# Shaping a minibinder against an acylphosphatase

The target is an acylphosphatase from Anaerolineae.

Target sequence: MAARSRSRQGGRSCFRAVVHGHVQGVNFRYYTCVKARTLDLVGYVRNLSRGRVEVVAQGQERSLQRLLSWLHAGPPWAHVSHVDVCWRSPEGEYQHFGVRY

Starting binder sequence: SERRYLRRVLRLAARRTRSPAVRRVLREAVRVVPGMDPEDVRGILAALRAAFPAAPAGVPAPPGLRPPPFRLRLTEEELRLQ

This is the structural model for those sequences.
Amino acid sequence: MAARSRSRQGGRSCFRAVVHGHVQGVNFRYYTCVKARTLDLVGYVRNLSRGRVEVVAQGQERSLQRLLSWLHAGPPWAHVSHVDVCWRSPEGEYQHFGVRY
Amino acid sequence: SERRYLRRVLRLAARRTRSPAVRRVLREAVRVVPGMDPEDVRGILAALRAAFPAAPAGVPAPPGLRPPPFRLRLTEEELRLQ
Repeated sequence: MAARSRSRQGGRSCFRAVVHGHVQGVNFRYYTCVKARTLDLVGYVRNLSRGRVEVVAQGQERSLQRLLSWLHAGPPWAHVSHVDVCWRSPEGEYQHFGVRY
Repeated sequence: SERRYLRRVLRLAARRTRSPAVRRVLREAVRVVPGMDPEDVRGILAALRAAFPAAPAGVPAPPGLRPPPFRLRLTEEELRLQ
């Protein structure tokens, strides 16, 4: 059985998270990119209206859970009140993780 | 400039923290200030001013003389600066 050939594909997932709180104007997007890239995730982060931040991330489920856990704390200057998350099937479009404007 | 002031405060906090993990985060923050969006620079400076609304009386304005005590939202154990 070729378990090694399926390990990345078999664990791949995607989520969309909306981060609430004092999360804009605190370099949230930069730190999210650093964290996601360290975890070998693809997708994007962007500012939304009403002071929120959107994160779409795709990759290994364990790495996604680590990113999601980090989003509840945020970067040094942020105050995260809550995170809405929706898990979904991988989209297959992303080649890197970056800021979307 | 606001970026130069922010970098000085972050360097001082990095020297003063007893946590190696917090020090590492603060040092990385210093490195990224030049490329930081102006909105984020102003936001972090506003948060610092809200925590420390005035410089100590009788001291020249350089931010390195006395670091403001502050709490950052890292992990709670990483944010316990004394």

Every structure and outcome here is a computational prediction, not a laboratory measurement.

## Trial 1: V32K/R73L

The binder's V32, in helix 2, becomes lysine, and its loop residue R73 becomes leucine. The starting design has no reliable placement on the target, so their contacts are unknown. The predicted verdict is a loss. The variant cannot be placed either, leaving no contacts to explain the result.

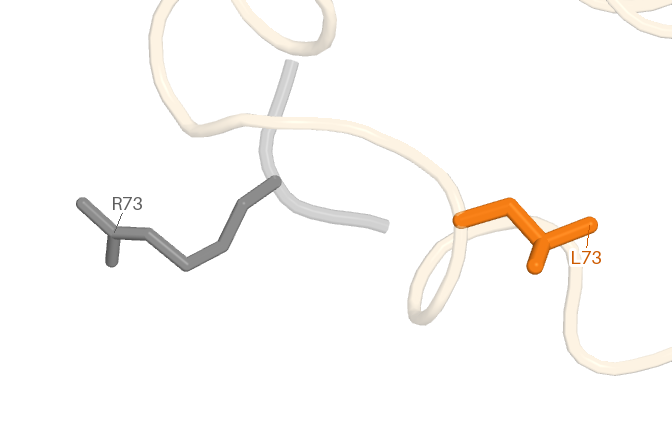
R73L, with the old binder overlaid on the new pose, the old side chain gray and the new one orange; target residues, otherwise blue, are too distant to appear. Here and below, any dashes link polar atoms that lie close in one sampled model; the description keeps to bonds found in a majority of the models.

## Trial 2: L10M/D37T

The starting design, still the current lead, receives methionine in helix 1 and threonine in place of a loop aspartate. With L10M/D37T, the binder is expected to bind less tightly. A negative charge is gone, but with both placements uncertain, its role cannot be judged.

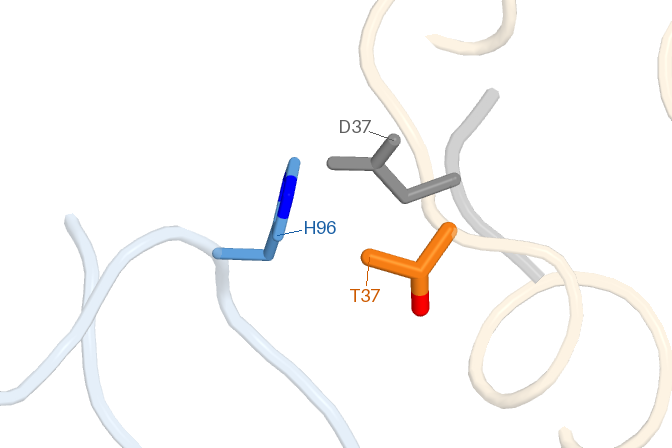
D37T near target H96, with the old binder overlaid on the new pose.

## Trial 3: L10M/M36H

L10M is now paired with a polar histidine at loop position 36, whose contacts are also unknown. Binding is modelled as looser, again without a dependable pose. Both variants containing L10M lose ground, but neither isolates it.

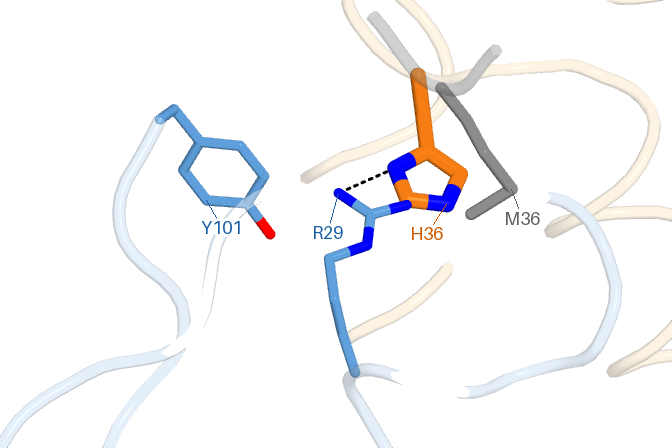
M36H near target R29 and Y101, with the old binder overlaid on the new pose.

## Trial 4: A29Q/P56L

Binder A29 in helix 2 becomes glutamine, and loop residue P56 becomes leucine; neither has known partners. If these mutations are made, binding is likely to be better, and the variant becomes the current lead.

A credible pose emerges, in which binder Q29 hydrogen-bonds to target Y31 and rests against target W77. Glutamine offers reach and a polar tip that alanine lacks. L56 makes no consistent contact, although an indirect contribution remains possible.

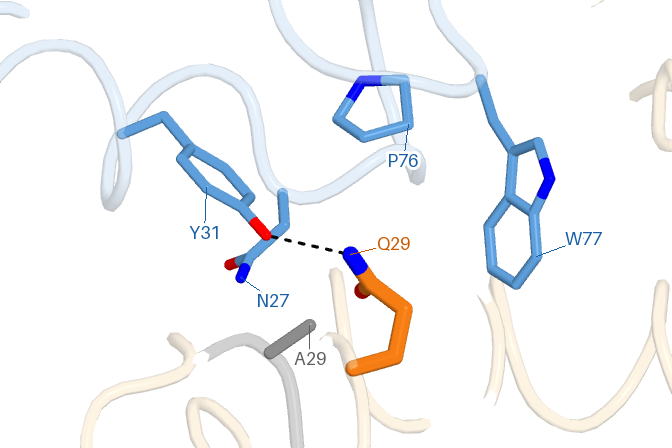
A29Q among target N27, Y31, P76 and W77.

## Trial 5: L48V/F70N

Binder L48, in helix 3, only grazes target W77, while loop residue F70 lies against target G25 and V26. The computed verdict on L48V/F70N is a large gain, and both mutations are carried forward.

V48 now packs against target W77, and N70 has no lasting contact. Binder D40 settles against target G25, Q29 adds a hydrogen bond to target W77, and V25 shifts from target W77 to P76, while some packing on target Y31 and R29 disappears. The smaller side chains may let the helices seat better, though their contributions cannot be separated.

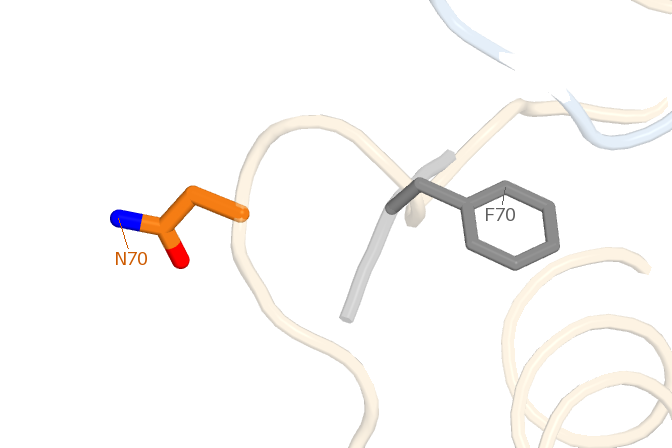
F70N, with the old binder overlaid on the new pose and no target residue near enough to draw.

## Trial 6: M36L/A47R

Binder loop residue M36 touches target N27, and A47 in helix 3 touches target W77. With M36L/A47R, the binder is expected to bind much less tightly.

L36 additionally reaches target Y30, and R47 target V26, but binder D40 and A51 lose their packing on target N27 and W77, respectively. A bulky, charged arginine may crowd this nonpolar patch; new contacts need not mean a better fit.

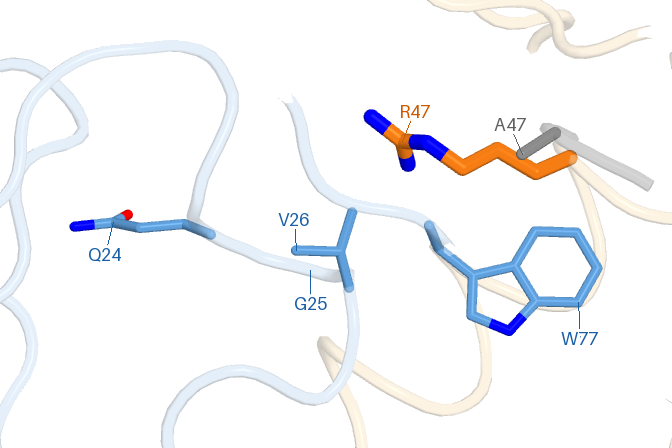
A47R beside target Q24, G25, V26 and W77.

## Trial 7: I44Q/L79A

Binder I44, in helix 3, packs against target V26 and W77 and shares a backbone hydrogen bond with target G25. Binder L79, in helix 4, meets target P76 and W77. Once both are mutated, predicted binding is far looser, and the pose becomes unreliable. Each mutation removes hydrophobic surface near target W77, a plausible cause.

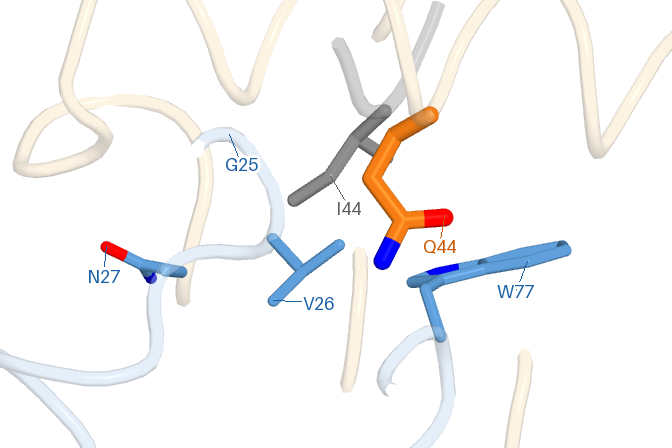
I44Q overlaid on the earlier pose, with target G25, V26, N27 and W77.

## Trial 8: D37Q/R71Q

Two binder loop residues become glutamine: D37, which forms a salt bridge with target R29, and R71, which brushes target H79. Binding is predicted to be comparable, so the current lead stays.

Q37 only skims target R29 and Y101, while Q71 meets target H22. Binder E39 takes up a salt bridge with target R29, perhaps compensating for the lost one.

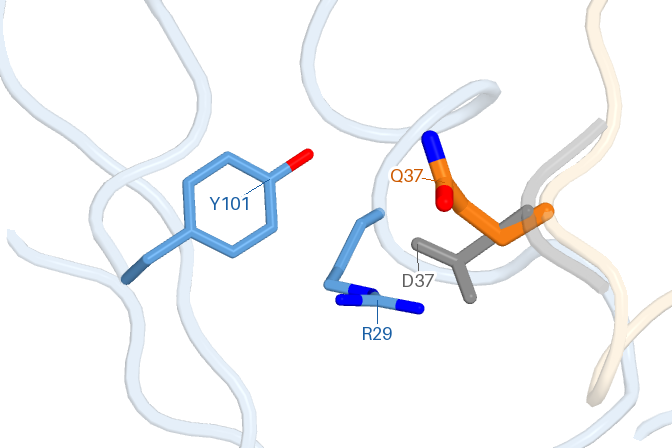
D37Q beside target R29 and Y101.

## Trial 9: E39L/D40K

In binder helix 3, E39 lightly touches target Q24, G25, R29 and N47. Its neighbor D40 hydrogen-bonds to the backbone of target G25, V26 and N27 and pairs with target R29. The predicted verdict on E39L/D40K is a large loss.

No trustworthy pose remains. Lysine cannot accept backbone hydrogen bonds as a carboxylate does and may repel target R29, while E39L removes another nearby acid.

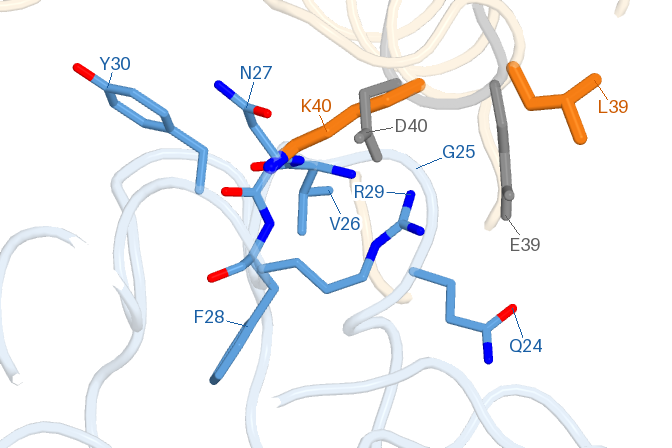
E39L/D40K overlaid on the earlier pose, with target residues Q24 through Y30.

## Trial 10: Q29L/A47L

Leucine replaces both binder Q29, hydrogen-bonded to target Y31 and W77, and binder A47, which sits against that tryptophan. The variant is expected to bind much less tightly and has no convincing placement. Lost hydrogen bonds, crowding at position 47, or both could be responsible.

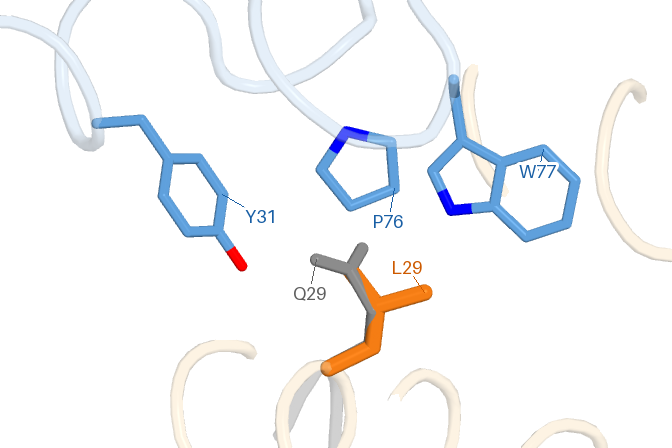
Q29L overlaid on the earlier pose, with target Y31, P76 and W77.

## Trial 11: V32Y/D40I

Binder V32 leans on target Y30, while D40 engages the target's G25–N27 loop and R29. Once V32Y/D40I is introduced, modelled binding is far looser and the pose uncertain. Isoleucine, like lysine, lacks the carboxylate that this loop seems to favor, although tyrosine's bulk may also interfere.

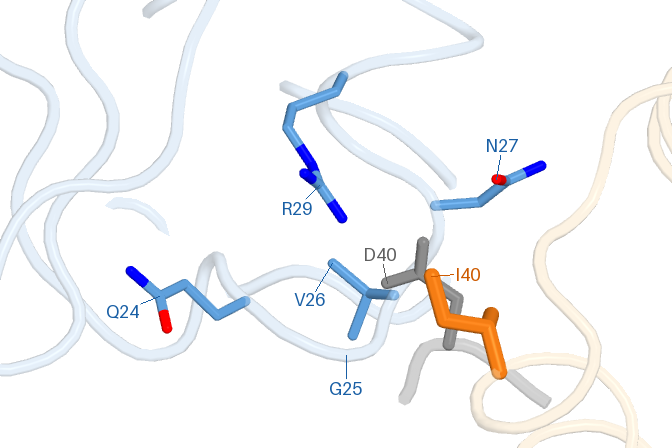
D40I among target Q24, G25, V26, N27 and R29.

## Trial 12: L72I/Q82M

Binder loop residue L72 contacts target H22, and the terminal Q82 skims target P75 through A78. If L72I/Q82M is made, predicted binding is comparable, and the current lead is retained.

I72 keeps the contact with target H22, M82 packs against target P76, and E39 pairs with target R29. Binder L79, however, leaves target P76 and W77, so the changes may cancel.

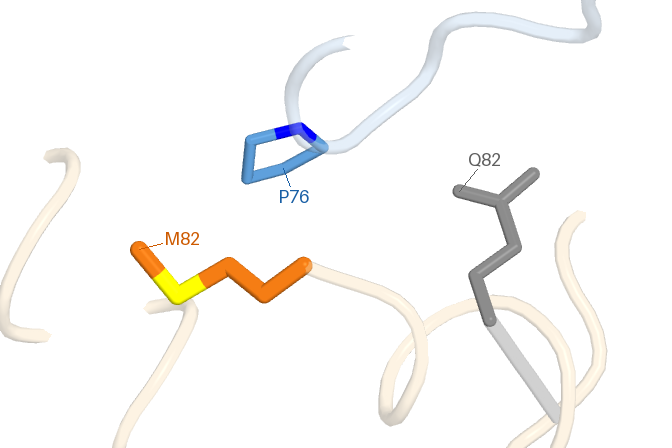
Q82M beside target P76, with the old binder overlaid on the new pose.

## Trial 13: G35F/A51S

Binder G35, at the end of helix 2, has no stable partner, while A51 in helix 3 touches target W77. The computed verdict is a gain, making this variant the current lead.

F35 lies against target Y30, and S51 hydrogen-bonds to target W77. Binder D37 gains packing on target Y101, and E39 a salt bridge with target R29. Meanwhile, binder Q29 loses its hydrogen bond to target W77, and L79 its packing on target P76. Aromatic packing and a compact polar partner for the indole may both help.

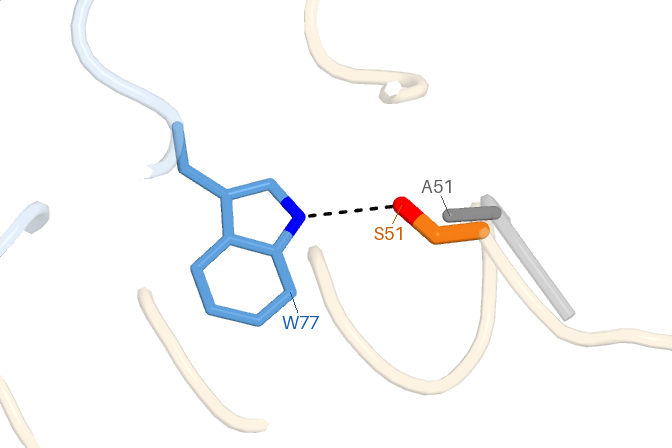
A51S beside target W77.

## Trial 14: E28A/I44F

Binder E28, in helix 2, lies against target Y31 and hydrogen-bonds to it; I44 contacts target G25, V26 and W77. With E28A/I44F, the binder is expected to bind much less tightly, and it can no longer be placed reliably. Alanine forfeits the hydrogen bond, and a rigid phenyl ring may not fit isoleucine's space.

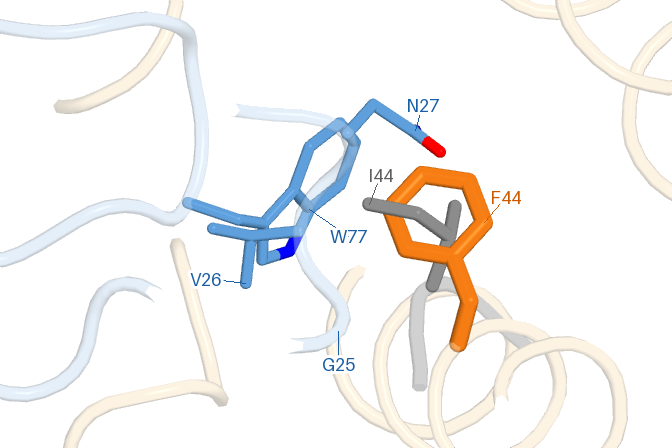
I44F among target G25, V26, N27 and W77.

## Trial 15: Q29A/I44M

Binder Q29, which bonds to target Y31 and touches target W77, reverts to alanine, while I44, against target V26 and W77, becomes methionine. Predicted binding is looser.

M44 preserves isoleucine's contacts, but A29 loses its hold on the target. That loss offers a likely explanation, though methionine's flexibility may also carry a cost.

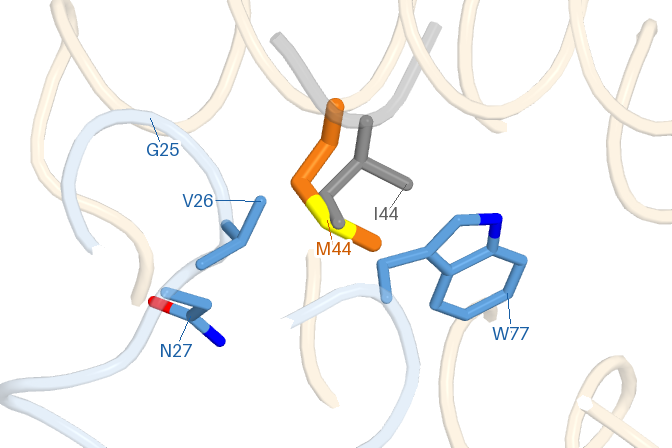
I44M among target G25, V26, N27 and W77.

## Trial 16: L26V/V32Q

In binder helix 2, L26 touches target W77, and V32 touches target Y30 and Y31. If L26V/V32Q is made, binding is expected to be poorer.

Q32 still meets both tyrosines and Q29 adds packing on target Y31, but the shorter binder V26 loses target W77, and binder Q82 leaves target P76. Thinner cover on the tryptophan, or a polar amide against the rings, may explain the decline.

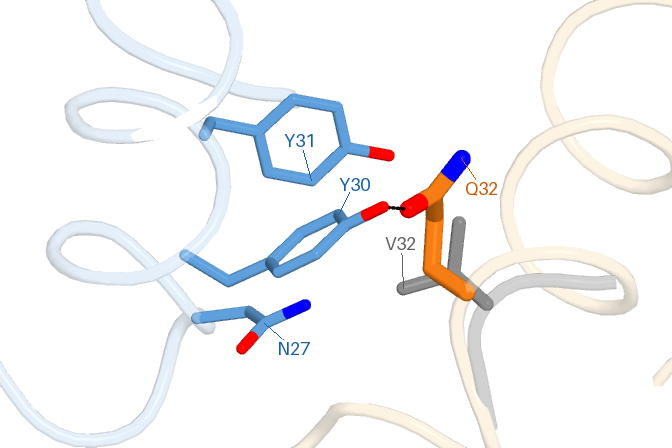
V32Q beside target N27, Y30 and Y31.

## The resulting design and what the target favors

The best design comes from trial 13 and carries A29Q/G35F/L48V/A51S/P56L/F70N. It is predicted to bind far better than the start, with a confidently modelled interface.

Final binder sequence: SERRYLRRVLRLAARRTRSPAVRRVLREQVRVVPFMDPEDVRGILAAVRASFPAALAGVPAPPGLRPPPNRLRLTEEELRLQ

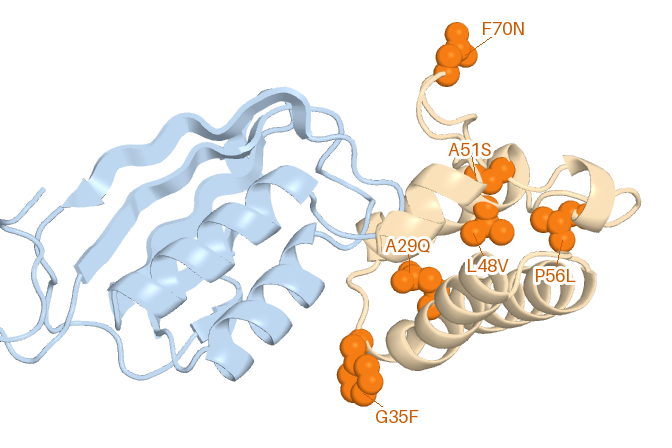
The final complex, with the target pale blue, the binder pale orange and side chains that differ from the start as orange spheres.

Because mutations come in pairs, preferences at single positions are inferences. The predictions favor aspartate at binder position 40, facing the backbone of target G25–N27, with binder D37 and E39 also pairing with target R29.

Around target W77, they favor aliphatic side chains of fitting size (binder L26, I44, A47 and V48) and a small hydrogen-bonding partner, S51. Target Y31 suits the polar tips of binder E28 and Q29, while target Y30 suits the nonpolar V32 and F35. Binder positions 71, 72 and 82 appear more tolerant.

The predictions argue against removing the acid at binder position 40, enlarging 47, making 44 polar or aromatic, shortening 26, or giving up the hydrogen-bonding side chains at 28 and 29.